Nanobody substitutions against an N-acetyltransferase domain-containing protein

The nanobody covered a surface made mostly of loops on its target, an N-acetyltransferase domain-containing protein. This surface combined a patch of aromatic and proline rings, a stretch rich in leucine and proline, and exposed backbone near the end of a helix. All structures and binding effects described here were computed, and none was measured.

Target sequence: MITRPIEQRDNAAVREIIRESLESHGLAIPGSAYFDPQLGELAQFYDSLPHAGYWVVEVEGRVMGGVGIAPFGIAPFGTAICELQKLYLRPEVQGRGLSRLLMDEALSFAACHYGQCYLETTHSLRTACILYEKYGFRLLPEPLPGSEHSAMDAWYLKDLEPHP

Starting nanobody sequence: QVKLEESGGGLVQAGRSLRLSCAASEHLSSIIVMGWFRQAPGKERESVAVIIIGNGRTSYADSVKGRFTISRDNAKKTLYLQMNSLKPEDTAVYYCAALYIGDSIQISWGQGTQVTVSS

Residues are numbered sequentially along each chain, without an antibody numbering scheme. At the start, the target's Pro76 and Phe77 sat against the nanobody's framework and parts of its three binding loops, the CDRs. CDR3 also lay along the target's Leu140 to Pro145, CDR1 reached Leu157, and CDR2 hydrogen-bonded to the backbone of Ala111, Tyr114 and Leu160.

Every substitution was made in the nanobody. Each mutant was built from and compared with the template, meaning the best design up to that point.

1. G35K, in CDR1, was expected to hurt binding severely. Gly35 had only grazed the target's Phe77, and with lysine there the complex could not be modelled reliably. Glycine has no side chain, so a long, charged replacement probably lacked room beside the aromatic ring. The starting design remained the template.

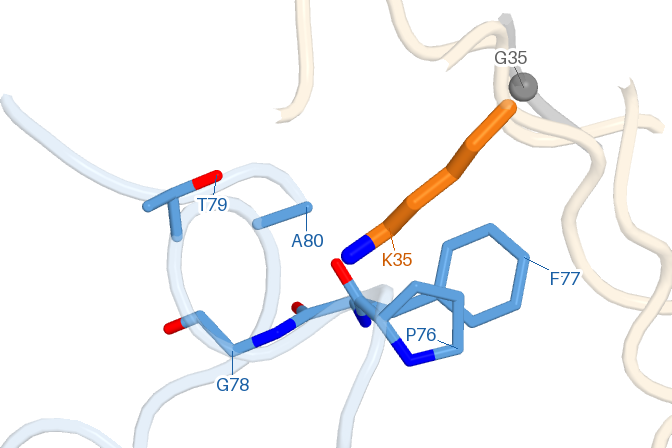
G35K laid onto the earlier design's pose near target Pro76, Phe77 and Ala80, with the old residue gray, the new side chain orange and the target's residues blue. Here and below, any dashes link polar atoms that lie close in one sampled model; the discussion ignores those that don't recur across predictions.

2. L99M, in CDR3, was expected to hurt and was dropped. Leu99 had rested against the target's Phe77 and Pro145. Methionine kept Phe77 but exchanged Pro145 for Ile74 and Leu144. Both side chains are hydrophobic, so shape was the likelier issue: branched leucine may have filled this space better than a flexible, unbranched chain.

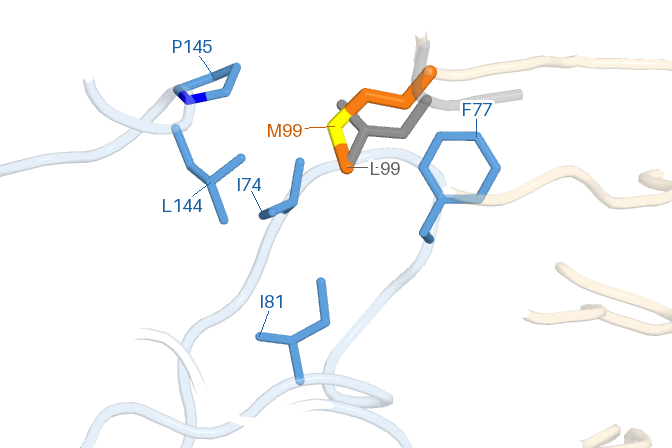
L99M with target Ile74, Phe77, Leu144 and Pro145.

3. V33G, in CDR1, was expected to hurt badly, leaving the template unchanged. Val33 had pressed against the target's Phe77, whereas the glycine mutant had no dependable bound arrangement. Removing the side chain took away nonpolar surface and may also have loosened the loop.

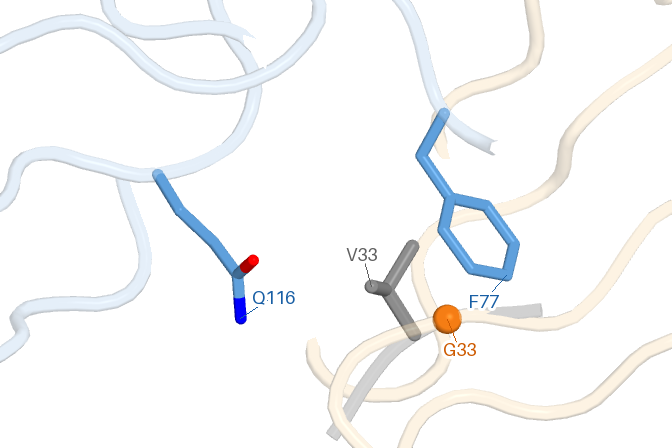
V33G beside target Phe77 and Gln116.

4. V50L, in CDR2, was expected to make little difference and was not adopted. Valine and leucine both leaned on the target's Phe77. This side of the ring apparently tolerated an extra carbon without rewarding it.

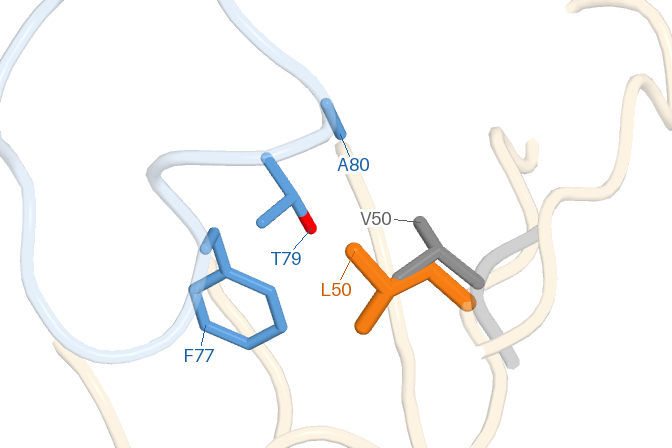
V50L near target Phe77, Thr79 and Ala80.

5. S104H, in CDR3, was expected to help, and this mutant became the template. Serine had just brushed the target's Glu142, and histidine did the same, so the contacts did not explain the gain. In general, histidine has more reach than serine and can donate a hydrogen bond to an acidic neighbor.

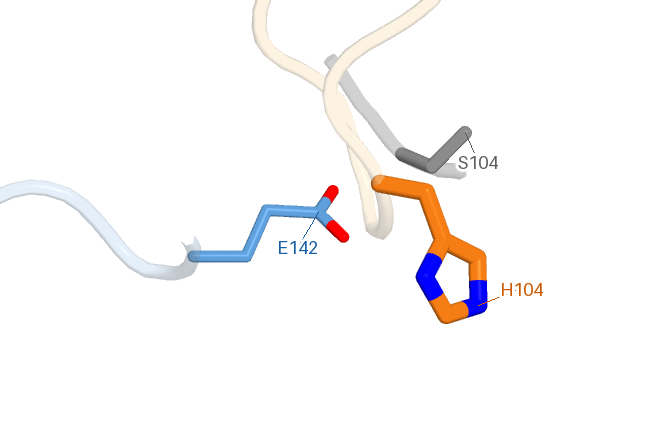
S104H next to target Glu142.

6. V33A was expected to hurt, and valine stayed. Alanine still met the target's Phe77, but the nanobody's Ala97 lost contact with that ring and its Leu99 parted from the target's Pro145. The smaller side chain may have supported the surrounding hydrophobic cluster less well, although the penalty was milder than with glycine.

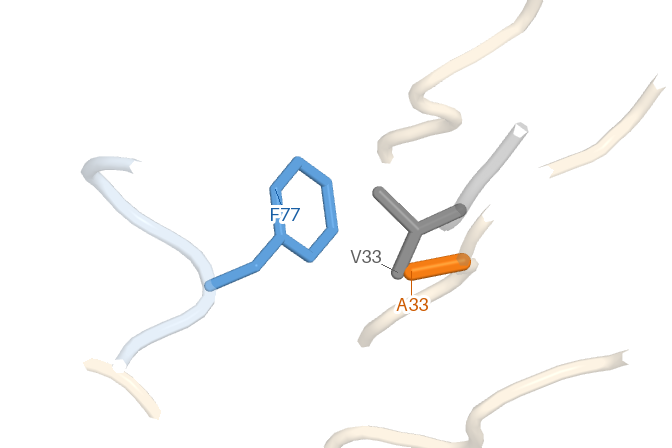
V33A beside target Phe77.

7. V33A+H104T+I105L was expected to hurt greatly and was discarded. In the template, Val33 had contacted the target's Phe77 and His104 had skimmed Glu142. Ile105, in CDR3, had nestled among Leu140, Glu142 and Leu144, with its backbone hydrogen-bonded to Glu142. The mutant yielded no trustworthy complex. V33A had been unfavorable alone, and the CDR3 substitutions may have added to the damage, but their shares could not be separated.

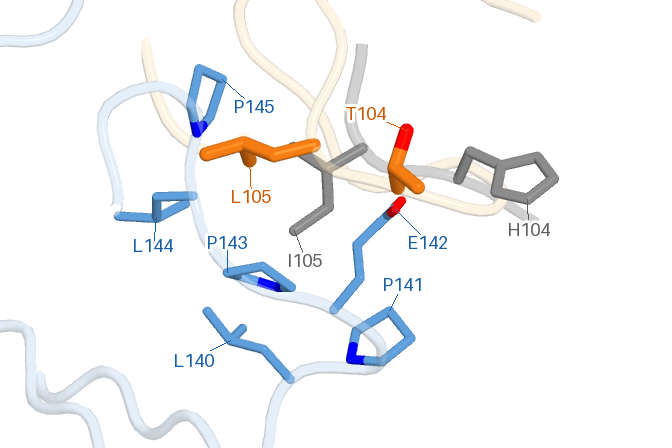
I105L and H104T laid onto the earlier design's pose along target Leu140 to Pro145.

8. I32L, in CDR1, was expected to help and was carried forward. Leucine lay against the target's Leu157, a natural hydrophobic partner, just as isoleucine had. The differences appeared elsewhere: the nanobody's Ile52 gained contact with Asp159, its Ile107 with Pro76, and its Asn55 traded a hydrogen bond to the Gly115 backbone for one to Glu161. Moving the branch point of the side chain may have let the loops settle more comfortably.

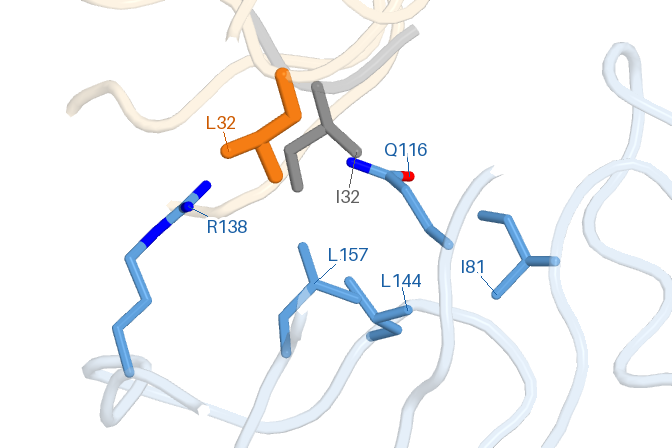
I32L with target Gln116, Arg138, Leu144 and Leu157.

9. R57Y+I101L was expected to hurt, so neither substitution was kept. Arg57, in CDR2, had hydrogen-bonded to the backbone of the target's Ala111, Tyr114, Leu160 and Glu161 while resting on Pro162. Tyrosine instead lay against Ala80, Tyr114 and Gly115 and bonded to the His113 backbone. In CDR3, Leu101 gave up isoleucine's contact with Pro141 and came only lightly against Leu144 and Leu157. The nanobody's Asn55 also lost its bond to Glu161. A tyrosine hydroxyl cannot span backbone oxygens as arginine can, which offered a plausible cause, though I101L may have contributed.

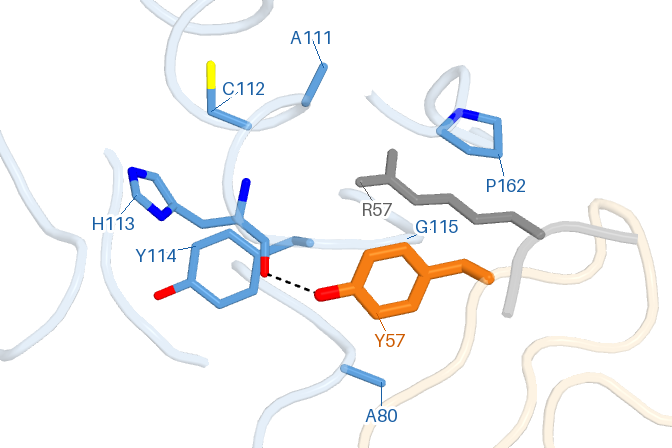
R57Y near target Ala80, Ala111, His113, Tyr114, Gly115 and Pro162.

10. I52V+I101V was expected to help, and the pair entered the template. In CDR2, Ile52 had contacted the target's Gly115, Gln116 and Asp159, whereas valine sat against Ala80. Val101 left Pro141 and made only glancing contact with Arg138, Leu140, Leu144 and Leu157. The nanobody's Leu32 shifted from Leu157 to Gln116, its Arg57 gained His113, and its Asn55 lost hydrogen bonds to Leu160 and Glu161. These contacts gave no clear reason for the gain. Smaller side chains may have eased crowding, but neither substitution was tested alone.

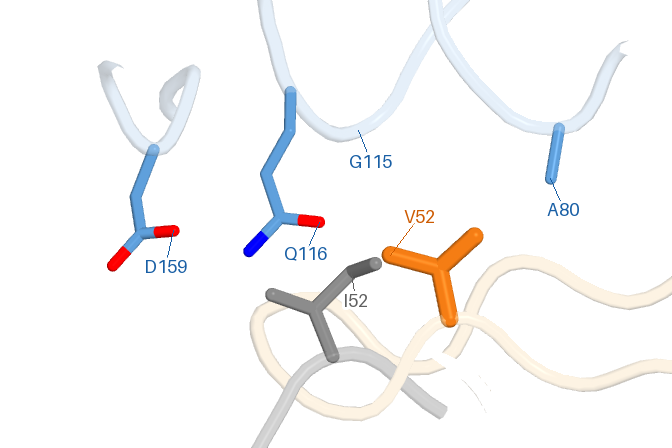
I52V with target Ala80, Gly115, Gln116 and Asp159.

11. V33P was expected to hurt, and the template kept its valine. Proline retained the contact with the target's Phe77 and added Ala80, while the nanobody's Leu32 regained Leu157. The added contacts did not account for the decline. Proline restricts the backbone, which may have carried a cost in this sequence.

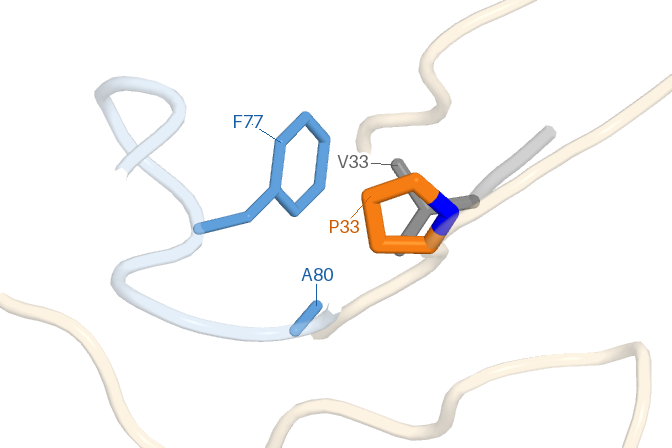
V33P beside target Phe77 and Ala80.

12. L32N+L99M+I105F was expected to hurt by a wide margin and was set aside. Leu32 had lain against the target's Gln116, but polar asparagine hardly reached Gln116 or Arg138. Met99 kept Phe77 and picked up Ile81, losing leucine's contacts with Ile74 and Pro145. Phe105 took up those partners and preserved Glu142, Leu144 and the backbone hydrogen bond, but let go of Leu140. L99M had already been unfavorable alone. Lost hydrophobic surface at position 32 and added bulk at 105 may have compounded it.

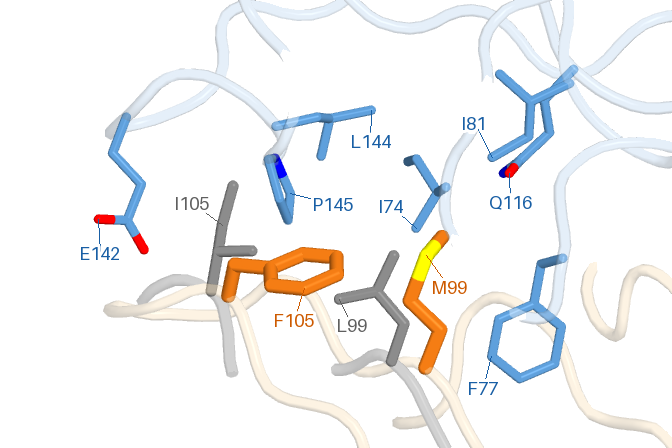
I105F and L99M with target Ile74, Phe77, Ile81, Glu142, Leu144 and Pro145.

13. V33P+Y100S+D103S was expected to hurt and was not retained. Proline met the target's Phe77 as valine had. In CDR3, neither tyrosine nor serine at position 100 made lasting contact with the target, and Ser103, like Asp103, only skirted Pro141. The contacts left the result unexplained, and V33P alone had given a similar outcome.

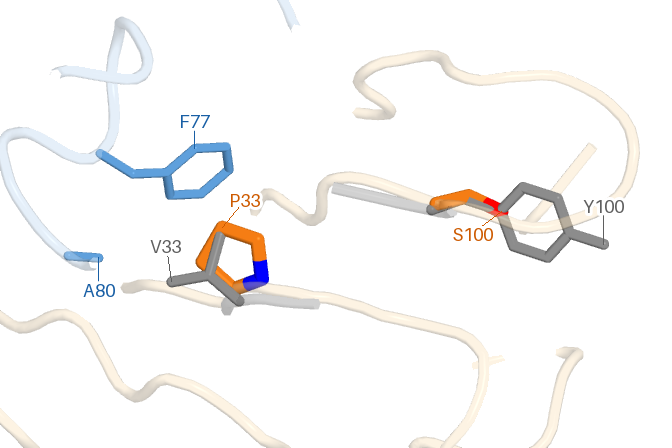
V33P and Y100S, with target Phe77 and Ala80.

14. V33P+T58A+D103S was expected to help, and all three substitutions passed into the template. Pro33 again took valine's place against the target's Phe77. Position 58, in CDR2, had no persistent target contact before or after, and the faint contact at 103 moved from Pro141 to Glu142. Elsewhere, the nanobody's Leu32 returned from Gln116 to Leu157, and its Val52 left Ala80 for Gly115 and Asp159. This mutant differed from the previous one only in keeping Tyr100 and carrying Ala58, so residues without direct contacts evidently mattered, perhaps by shaping the loops. Proline's own contribution remained uncertain.

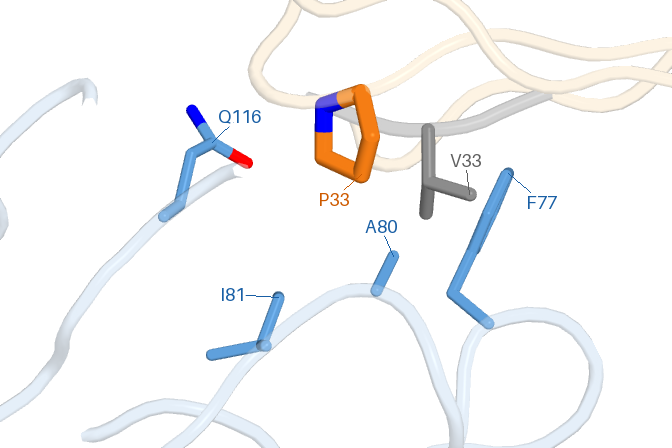
V33P near target Phe77, Ala80, Ile81 and Gln116.

15. P33I was expected to hurt, so proline stayed. Both residues contacted the target's Phe77, and the nanobody's Ala97 regained that ring. In CDR2, however, Val52 lost Asp159, Asn55 lost its bond to Glu161, and Arg57 switched a backbone hydrogen bond from Ala111 to Cys112. The larger isoleucine may have nudged the neighboring loop out of position.

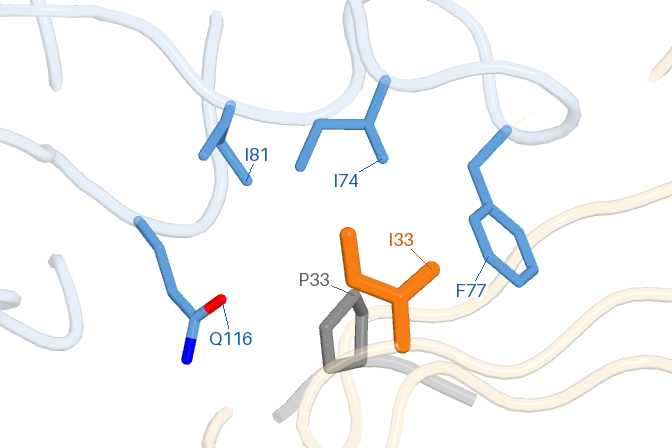
P33I with target Ile74, Phe77, Ile81 and Gln116.

16. P33A+I105A was expected to hurt heavily and was not taken further. Pro33 had sat against the target's Phe77, while Ile105 had covered Leu140, Pro141, Glu142 and Leu144 and formed its backbone bond to Glu142. With alanine at both positions, no convincing bound model emerged. Stripping hydrophobic surface from separate parts of the interface probably left too little to seat the nanobody.

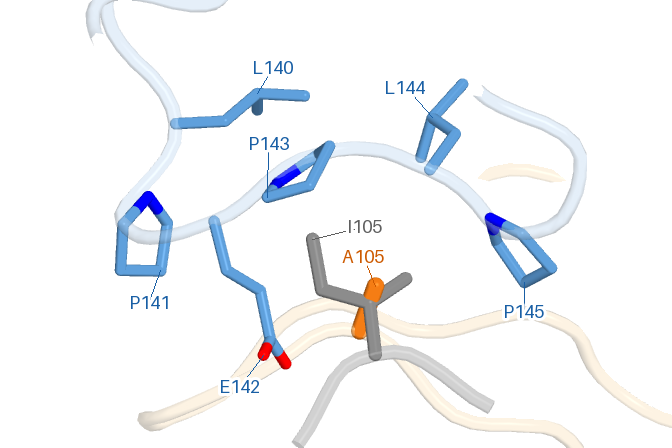
I105A along target Leu140 to Pro145.

17. V52L was expected to hurt sharply, and valine was retained. Val52 had fitted against the target's Gly115, Gln116 and Asp159, whereas leucine contacted Ala80. The nanobody's Asn55 lost its hydrogen bond to Glu161, and its Arg57 lost those to the Tyr114 and Leu160 backbone. Valine had also touched Ala80 in an earlier template, so that contact alone was unlikely to be the cause. Valine and isoleucine both branch close to the backbone, and leucine's more distant branch may have displaced CDR2.

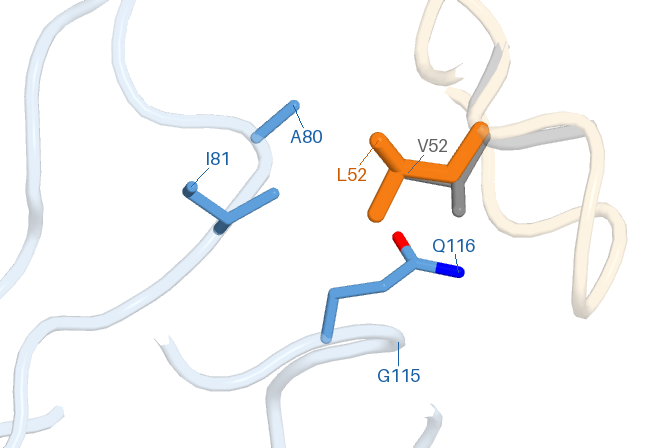
V52L, with the old binder laid onto the new pose, near target Ala80, Ile81, Gly115 and Gln116.

The best design overall was mutant 14, which carried I32L+V33P+I52V+T58A+I101V+D103S+S104H. It was predicted to bind far better than the starting nanobody, and its interface was modelled with confidence. In that model, its His104 hydrogen-bonded to the target's Glu142 and its Val101 rested against Pro141.

Final nanobody sequence: QVKLEESGGGLVQAGRSLRLSCAASEHLSSILPMGWFRQAPGKERESVAVIVIGNGRASYADSVKGRFTISRDNAKKTLYLQMNSLKPEDTAVYYCAALYVGSHIQISWGQGTQVTVSS

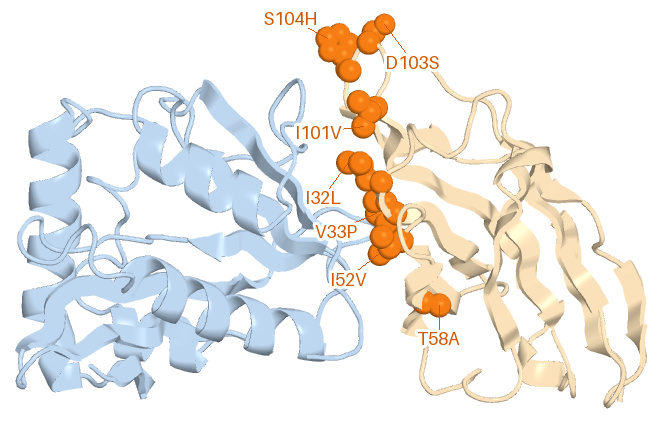
The whole final complex, with the target pale blue, the nanobody pale orange and the side chains that differ from the start as orange spheres.

For this target, the predictions favored a close hydrophobic fit around Pro76 and Phe77, supplied by the nanobody's Phe37, Val50, Leu99, Ile107 and Trp109 and a compact residue at 33. Valine served at 33, and proline came out ahead only together with other substitutions. Along the target's Leu140 to Pro145, they favored the nanobody's Val101, Ile105 with its backbone hydrogen bond, and histidine at 104 facing Glu142. Leucine at 32 suited the target's Leu157. In CDR2, the preferred arrangement placed a small, branched valine at 52, with Asn55 and Arg57 hydrogen-bonding to the target's exposed backbone.

The predictions disfavored lysine at 35, glycine, alanine or isoleucine at 33, leucine at 52 and methionine at 99. Mutants that replaced Arg57, Tyr100 or Ile105, or made position 32 polar, also fared worse, though always alongside other substitutions. Overall, the computed results favored side chains that fitted their own site while leaving the neighboring loops well seated, and added contacts alone were a poor guide.